# Mutating an antibody Fv against a bacterial CheW-like domain

The target was a bacterial CheW-like domain-containing protein: MKPEGASNSKPRKARRTEQLILFNVGAHRFAIAANAVHEIRSTDSLAGASAALAQTELPHVQHMIHRGKRTYFVVHGGDHFQLPAARPTLVLVLRDSRVAVLVDAIDRMATISRLYALPRAFSGDERQWYRGLALIEDRVVPVVNPSGFLSDKDVQRLDEYAAIAAEHITPVEGSIPV

The starting design was an antibody Fv: VH: QVQLQESGPGLVKPSETLSLTCTVSGGSKSSGIYLSGWIRQPPGKGLEWIGSIFASRFIRYNPSLKSRVTISVDTSKNQFSLKMNSMTAADTAVYYCARIFLVDTDDDFGNGDIAFDYWGQGTLVTVSS VL: QSALTQPPSVSGAPGQRVAISCTGSSANSGGGNAIHWYQQLPRTAPKLLIYGGSNRASGVPDRFSGSQSGTSASLVITGLQPEDEADYFCQSFDDSLSALVFGTGTKVTVL

The predicted pose of the binder on its target:
Amino acid sequence: MKPEGASNSKPRKARRTEQLILFNVGAHRFAIAANAVHEIRSTDSLAGASAALAQTELPHVQHMIHRGKRTYFVVHGGDHFQLPAARPTLVLVLRDSRVAVLVDAIDRMATISRLYALPRAFSGDERQWYRGLALIEDRVVPVVNPSGFLSDKDVQRLDEYAAIAAEHITPVEGSIPV
Amino acid sequence: QVQLQESGPGLVKPSETLSLTCTVSGGSKSSGIYLSGWIRQPPGKGLEWIGSIFASRFIRYNPSLKSRVTISVDTSKNQFSLKMNSMTAADTAVYYCARIFLVDTDDDFGNGDIAFDYWGQGTLVTVSS
Amino acid sequence: QSALTQPPSVSGAPGQRVAISCTGSSANSGGGNAIHWYQQLPRTAPKLLIYGGSNRASGVPDRFSGSQSGTSASLVITGLQPEDEADYFCQSFDDSLSALVFGTGTKVTVL
């Protein structure tokens, strides 16, 4: 017997669970897939702002992190989400990415079985920032898109300025470029 | 069970600002104020979407009304509010608040849709001198 | 053209079948935009009947069904009952207007 109300239904995909890290920026709650985060650091570990990156017209990116041979561009979450009350204390280093993100705090982990697609009413750059919406303990929490912080053009521009700075500043052995 | 109730003045003078509040009670109160919209219906006519809030900070307005409309949330009171400036007789309508229902279309990778599953009783706002 | 167009009225006798069309332009209701349906009984708020083209909302009798193809959708009421006398509205998102839109409305009369 076919399910009532279905005219031509296919079997639903098996639901799978996903673990999210809940974090705050400027008193607003967000989520990110736990498997999208490689490492969490204190902002105390950041080097000073890079003068080279200040010239990129990407004001939300002023720091770099080196992890082994990989360089990460540090995105200020408060500037990205346009939340001027943000006070970052943590850095989320993203997996398989060139991005690390400044956030105010991590609350906890949560498990979801459903991610709702963004409504069509979202437009512009904000659509790229999110994977969708999650319902967690009667709250709607936006789930960020780890690939939505910087475009490929932004990363290319940041690499170009970082490479130019390295050519004009002869590194002293053991020094960290600004 | 979630309940929504509109409150505010029933009479507004032309050029003044309408201010309405939707109070959410019962059921899952928090989801009601974080996923909500305002819809109006002139007497004897159809429904017009005014604007909606998604996830506390994402607010979208009908572009035809955007210049006059502000929607806000007060989480401490389980309320969300509508302000509409420069009211005219054409704005006379029943104003509804409603909870957004996020539509699951079996395609986890597509664009989402919304409907409205719980509605307040509505409040008639008359714009008259 | 961005409005969702419905016939102004349809009628049927008790027990009969009525169908209500909802037609949009290709710009605002193509295959990616689902159509939702609402019943509005006299002097009451709308009630969600059908969402996502064909899914019944909780508590809606199975004599209400919806279908959608291209820019058109249909709400069908079988076994028409006196309490079904109401206004019916479709709703979708209009890509060209960047807005949620409701149909022009259909009054169902039970003869």

All structures were modeled, and every statement about binding is a prediction drawn from them, not a measurement. Binder residues are marked HC (heavy chain) or LC (light chain), and unmarked residues belong to the target. Numbering is sequential along each chain rather than by an antibody scheme.

At the start, CDR-H1 lay along target D138 to V140. In CDR-H2, HC F54 and HC F58 flanked F122, while HC R60 paired with E126. CDR-H3 set HC L102 against Y116 and L133 and reached R12 and R114 with aspartates. HC D113, LC N33 and LC F93 gathered around R120.

## Step 1

Mutating HC F to Y at position 54 and HC R to Y at position 60 strengthened predicted binding, and this variant became the working design. HC Y54 kept the phenylalanine's contacts with P119, A121 and F122. HC Y60 replaced the salt bridge to E126 with a hydrogen bond and added packing on F122, plausibly suiting a site that is part polar and part aromatic. The binder also shifted, bringing HC T105 to the L115 backbone, and neither mutation could be credited alone.

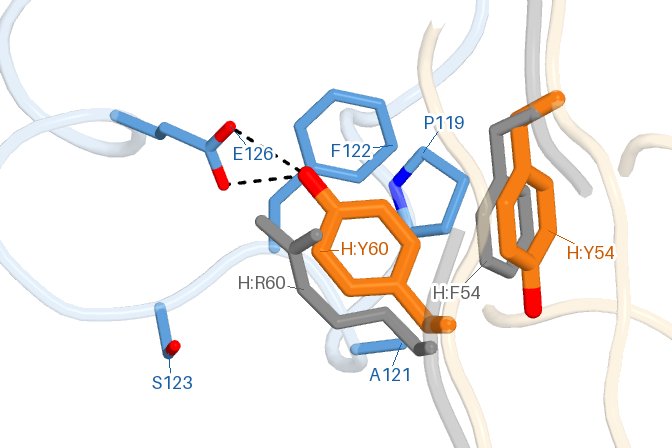
HC R60 to Y and HC F54 to Y near P119, F122 and E126, with old side chains gray, new ones orange and target residues blue. Only one of the repeated predictions is pictured each time, with dashes for its possible hydrogen bonds; the text follows the consensus of the predictions, so the two can differ.

## Step 2

With HC Y to Q at position 54, HC R to Y at position 57 and LC D to N at position 95, the modeled interaction suffered badly. HC Q54 lost A121. HC Y57 reached P142 but gave up L83 and the hydrogen bond to the F81 backbone, and neutral LC N95 lost the salt bridge to R120. Any of these could have contributed, and all three mutations were dropped.

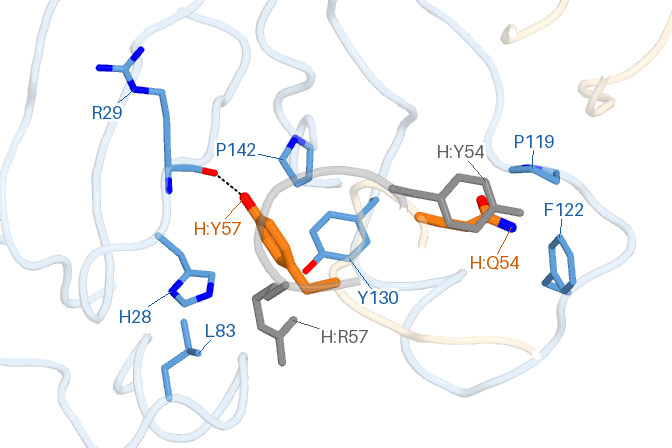
HC R57 to Y and HC Y54 to Q near target H28, L83, P119 and F122.

## Step 3

Had HC F to Y at position 58 and LC N to Y at position 33 been adopted, the target would have been held about equally tightly, by prediction. HC Y58 hydrogen-bonded to Y130 but left P142. LC Y33 lay more fully against R120, while the LC D95 salt bridge disappeared. Gains and losses seemed to cancel, and the working design stood.

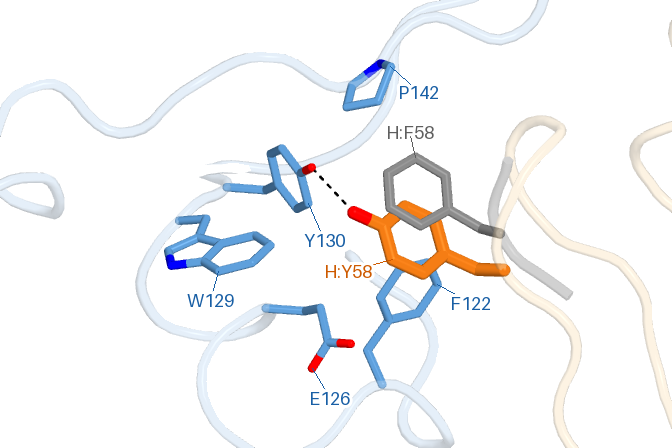
HC F58 to Y among F122, E126, Y130 and P142.

## Step 4

The variant with HC S to T at position 28 and HC L to A at position 102 was expected to bind far less avidly than the working design, and was discarded. HC T28 lost hold of D138. Leucine had spanned Y116, L133 and L135, whereas HC A102 only grazed Y116, probably leaving that hydrophobic patch poorly covered.

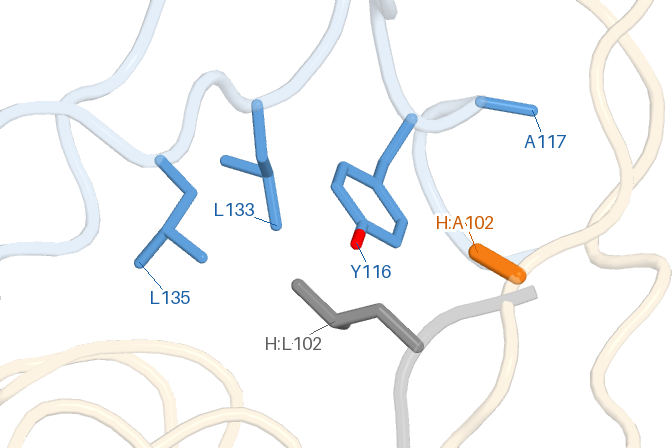
HC L102 to A beside Y116, L133 and L135.

## Step 5

Modeled next were HC A to Y at position 55 and HC R to T at position 57, which appeared to leave binding about unchanged. HC T57 lost the arginine's contacts with target H28, F81 and L83. HC Y55, however, traded V140 for H28 and P142 and hydrogen-bonded to the R29 backbone, perhaps standing in for its neighbor. Neither was kept.

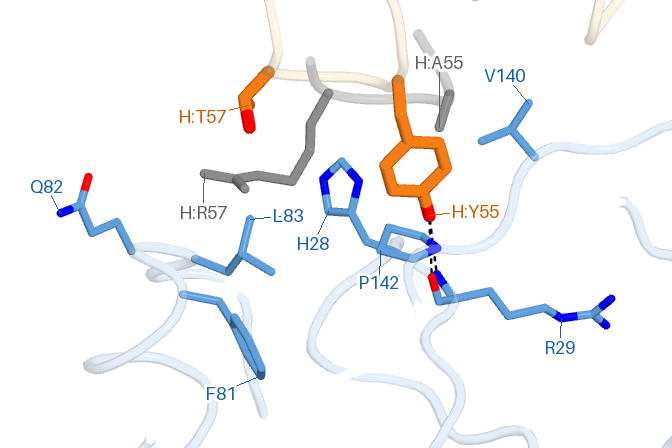
HC R57 to T and HC A55 to Y near target H28, R29, F81 and P142.

## Step 6

Swapped into the working design, HC Y to F at position 54 and HC L to I at position 102 sharply impaired predicted binding and were rejected. HC F54 lost A121, and HC I102 kept Y116 but lost L133 and L135. Isoleucine branches closer to the backbone, which may have limited its reach, though the missing tyrosine hydroxyl could also have mattered.

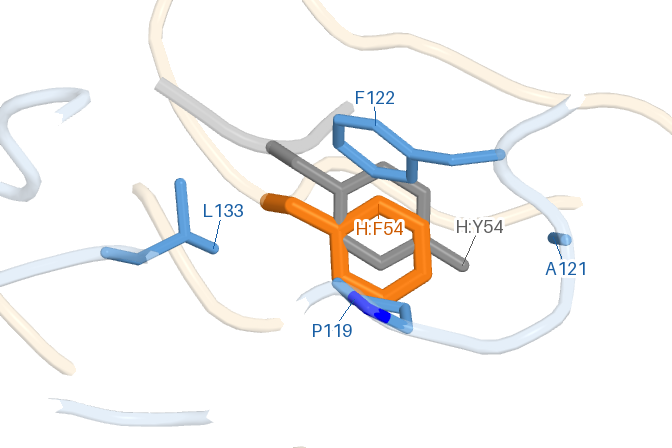
HC Y54 to F beside P119, A121 and F122.

## Step 7

The consequence of HC R to S at position 57 and HC V to Y at position 103 was much weaker predicted binding. The short HC S57 still touched target H28 but no longer reached L83 or the F81 backbone. HC Y103 made a backbone hydrogen bond with A117, which valine had only brushed. These contacts did not explain so large a drop, since step 5 had tolerated losing the arginine. The pair was set aside.

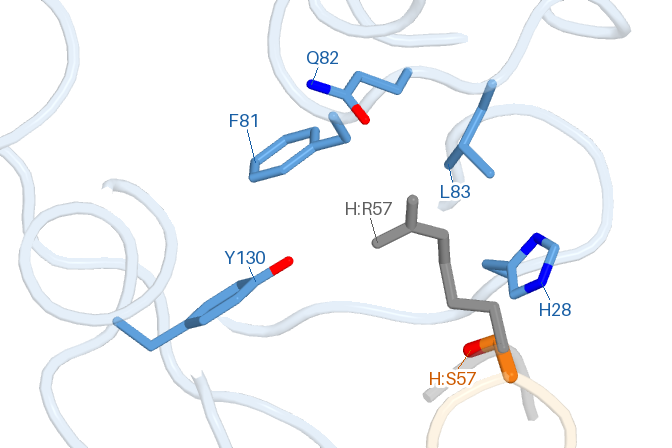
HC R57 to S near target H28, F81 and L83.

## Step 8

Given HC Y to M at position 54, HC Y to L at position 60 and LC D to E at position 95, the computed interaction suffered greatly. HC M54 retained only P119, and HC L60 lost E126, while LC E95 preserved the R120 salt bridge. Removing two rings from around F122 was a plausible cause. Nothing was carried forward.

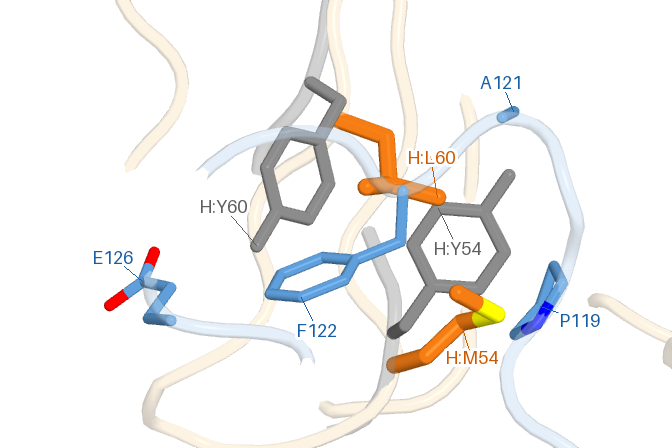
HC Y60 to L and HC Y54 to M beside P119, A121, F122 and E126.

## Step 9

With HC F to N at position 58 and HC D to Y at position 113, the target was predicted to be held about as tightly as before. HC N58 lost Y130 and P142 but stayed on F122 and hydrogen-bonded to E126. HC Y113 let go of R120. New packing of HC Y34 on R139 and V140 may have compensated. The working design was retained.

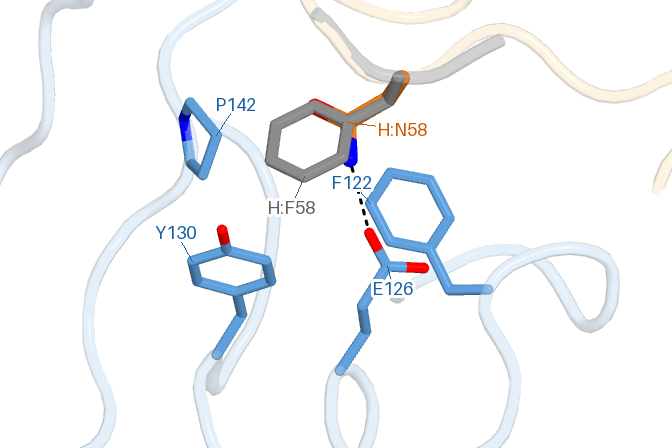
HC F58 to N among F122, E126, Y130 and P142.

## Step 10

The variant carrying HC F to R at position 58, HC D to E at position 113 and LC D to E at position 95 was predicted to bind far less avidly than the working design, and was dropped. The phenylalanine had rested on F122, Y130 and P142, and both aspartates had engaged R120. No reliable binding arrangement emerged, so there were no new contacts to interpret.

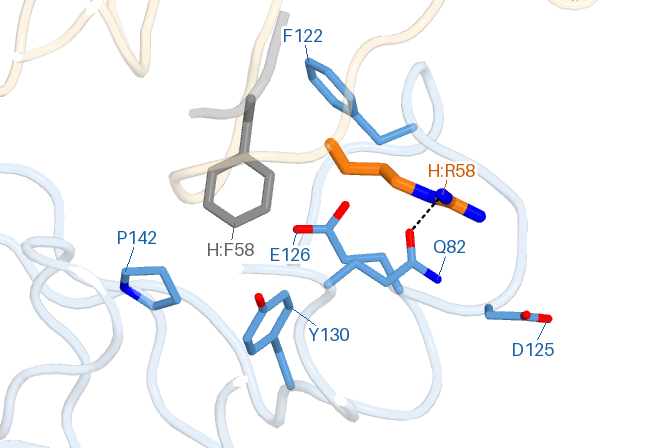
HC F58 to R with F122, E126, Y130 and P142.

## Step 11

This step modeled HC S to H at position 28, HC R to M at position 57 and HC Y to I at position 60, and binding appeared essentially unaffected. The new histidine only skimmed D138, and HC I60 lost E126. HC M57 lay against target H28, F30 and L83, suggesting that nonpolar packing could serve there, and HC D113 gained a salt bridge to R120. The mutations were not adopted.

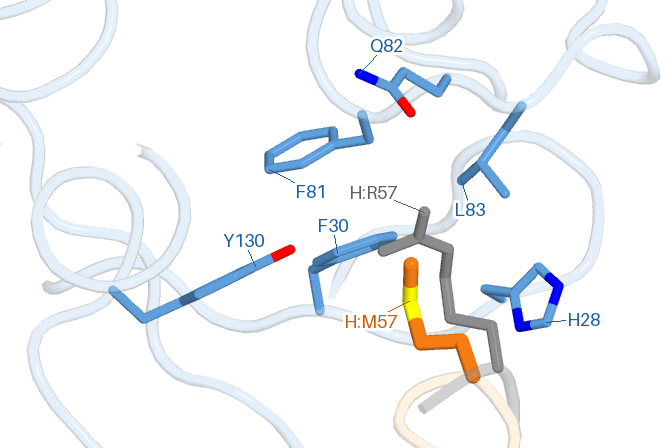
HC R57 to M near target H28, F30, F81 and L83.

## Step 12

Introduced into the working design, HC D to E at position 113 and LC F to D at position 93 impaired predicted binding and were discarded. Both new acids formed salt bridges with R120, but LC D93 lost the ring's contact with A121, and HC T105 left L115 and Y116. The added charge pairing apparently did not repay these losses.

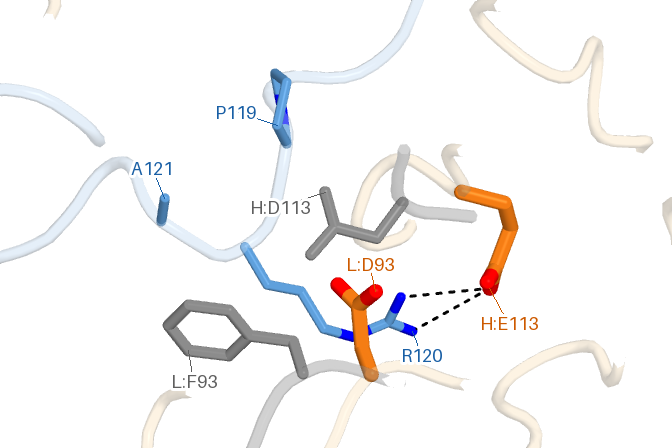
LC F93 to D and HC D113 to E around P119, R120 and A121.

## Step 13

The consequence of HC Y to E at position 34, HC D to E at position 106 and LC F to W at position 93 was stronger predicted binding, and this became the working design. Where tyrosine had made no lasting contact, HC E34 paired with R139 and hydrogen-bonded to the V140 backbone. The longer HC E106 turned a glancing contact with R12 into a salt bridge and bonded to the K13 backbone, while HC D108 paired with K13. LC W93 stayed on R120 and A121. Better matching of acids to basic target residues was a likely reason, although no mutation was tested alone.

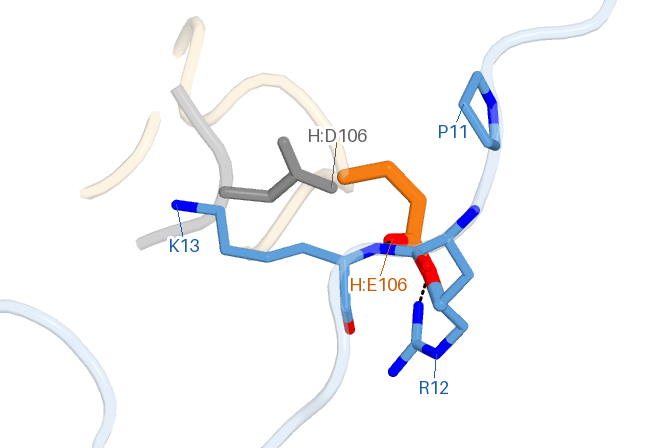
HC D106 to E near P11, R12 and K13, with the old binder laid onto the new pose.

## Step 14

After HC Y to E at position 54, HC F to L at position 58 and HC D to L at position 107, the predicted interaction suffered severely. The mutations removed two rings from F122 and the acid that had paired with K10. The variant could not be placed on the target with confidence, leaving the cause uncertain, and it was rejected.

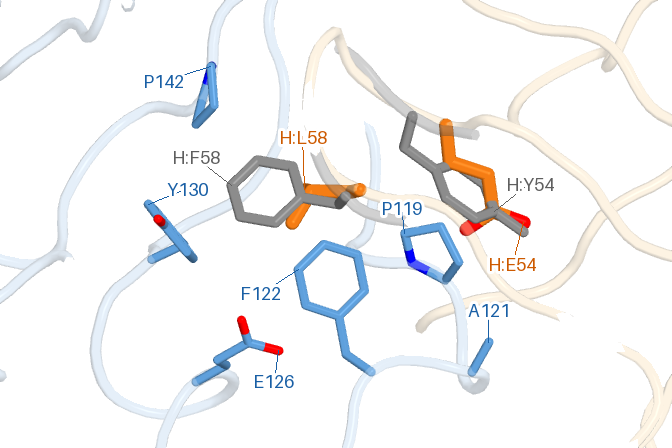
HC F58 to L and HC Y54 to E with P119, F122, E126 and Y130.

## Step 15

Had HC Y to F at position 54, HC L to I at position 102 and LC W to Y at position 93 been adopted, the predicted hold on the target would have been far weaker. HC F54 kept P119 and F122, HC I102 exchanged L133 for P119, and LC Y93 lost A121. The result echoed step 6, which shared both HC mutations and the loss of L133.

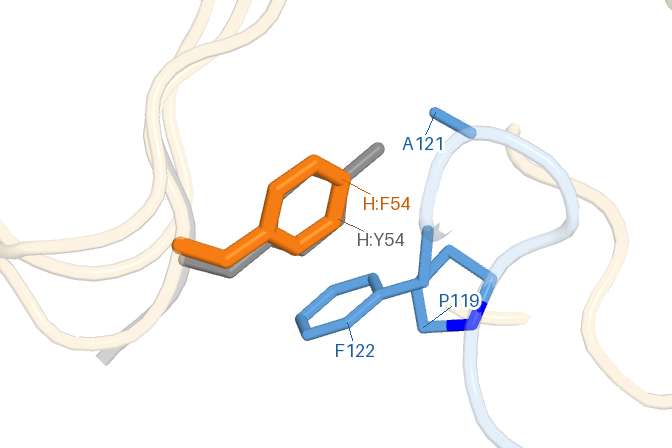
HC Y54 to F against P119, A121 and F122.

## Step 16

The variant with HC Y to D at position 60 and HC E to S at position 106 was expected to bind less avidly than the working design, and was not kept. HC D60 lost F122 and E126, whose like charge may have repelled it. HC S106 left R12 and K13 for L115 and A117, and the neighboring salt bridges to K10 and K13 also disappeared.

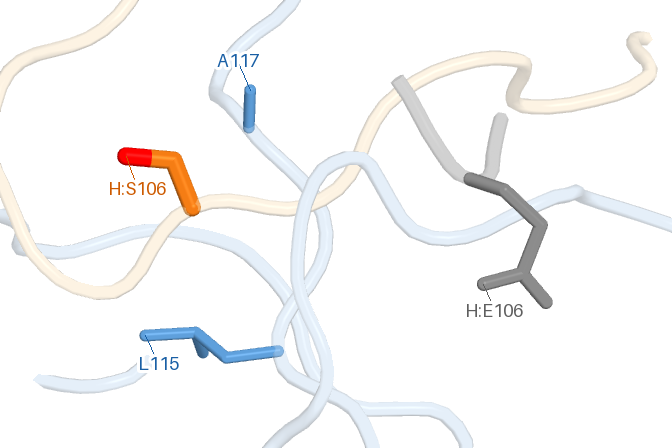
HC E106 to S near L115 and A117, with the old binder laid onto the new pose.

## Step 17

Modeled here were HC S to G at position 30 and LC N to A at position 33, which appeared to leave binding much the same. HC G30 loosened the contact with D138, and LC A33 still touched R120 without the hydrogen bond. Neither original side chain seemed essential, and the working design stood.

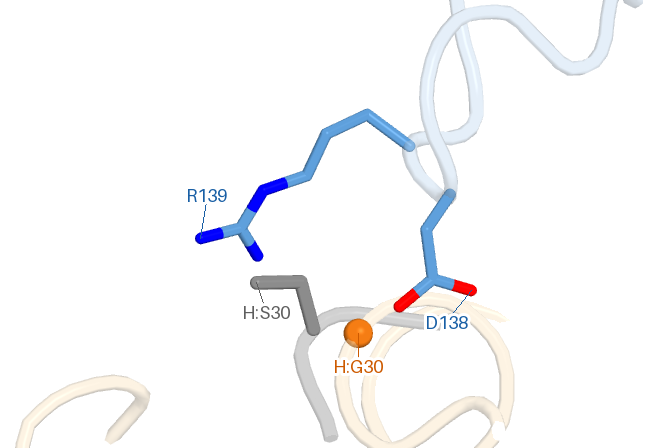
HC S30 to G beside D138 and R139.

## The final design

The best design came from step 13: VH: QVQLQESGPGLVKPSETLSLTCTVSGGSKSSGIELSGWIRQPPGKGLEWIGSIYASRFIYYNPSLKSRVTISVDTSKNQFSLKMNSMTAADTAVYYCARIFLVDTEDDFGNGDIAFDYWGQGTLVTVSS VL: QSALTQPPSVSGAPGQRVAISCTGSSANSGGGNAIHWYQQLPRTAPKLLIYGGSNRASGVPDRFSGSQSGTSASLVITGLQPEDEADYFCQSWDDSLSALVFGTGTKVTVL

It carried HC Y54 and HC Y60 from step 1, plus HC E34, HC E106 and LC W93. Its interface was modeled with confidence, and its predicted binding was far better than at the start.

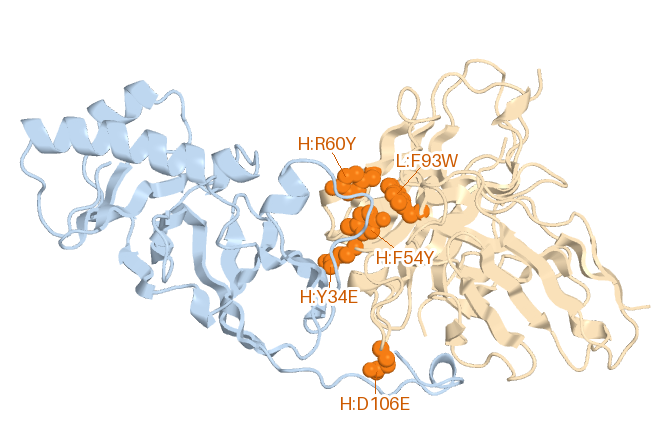
The whole final complex, with the target pale blue, the binder pale orange and side chains that differ from the start as orange spheres.

## What this target wants from a binder

The predictions favored a hydrophobic center, with HC Y54 on P119 and F122 and HC L102 on Y116 and L133. Every variant that replaced either fared far worse, even with conservative substitutions, although neither was changed alone. They also favored a ring at LC 93 that covered both R120 and A121, as tryptophan and phenylalanine did, and tyrosine at HC 60 between F122 and E126, though isoleucine was tolerated there in one combination.

Around that center, the predictions favored acids facing basic residues: HC E34 at R139, HC D104 at R15 and R114, and HC E106, HC D107 and HC D108 along K10 to K13.

Other positions depended on the accompanying mutations. Predicted binding held in variants with threonine or methionine at HC 57 and tyrosine or asparagine at HC 58. It fell sharply in those with tyrosine or serine at HC 57 and arginine or leucine at HC 58. HC 30 and LC 33 accepted smaller residues.

The predictions argued against shortening or rebranching HC L102, stripping acids from HC 106 and HC 107, and putting acids in place of the rings at HC 54, HC 60 or LC 93, even where a new salt bridge could form.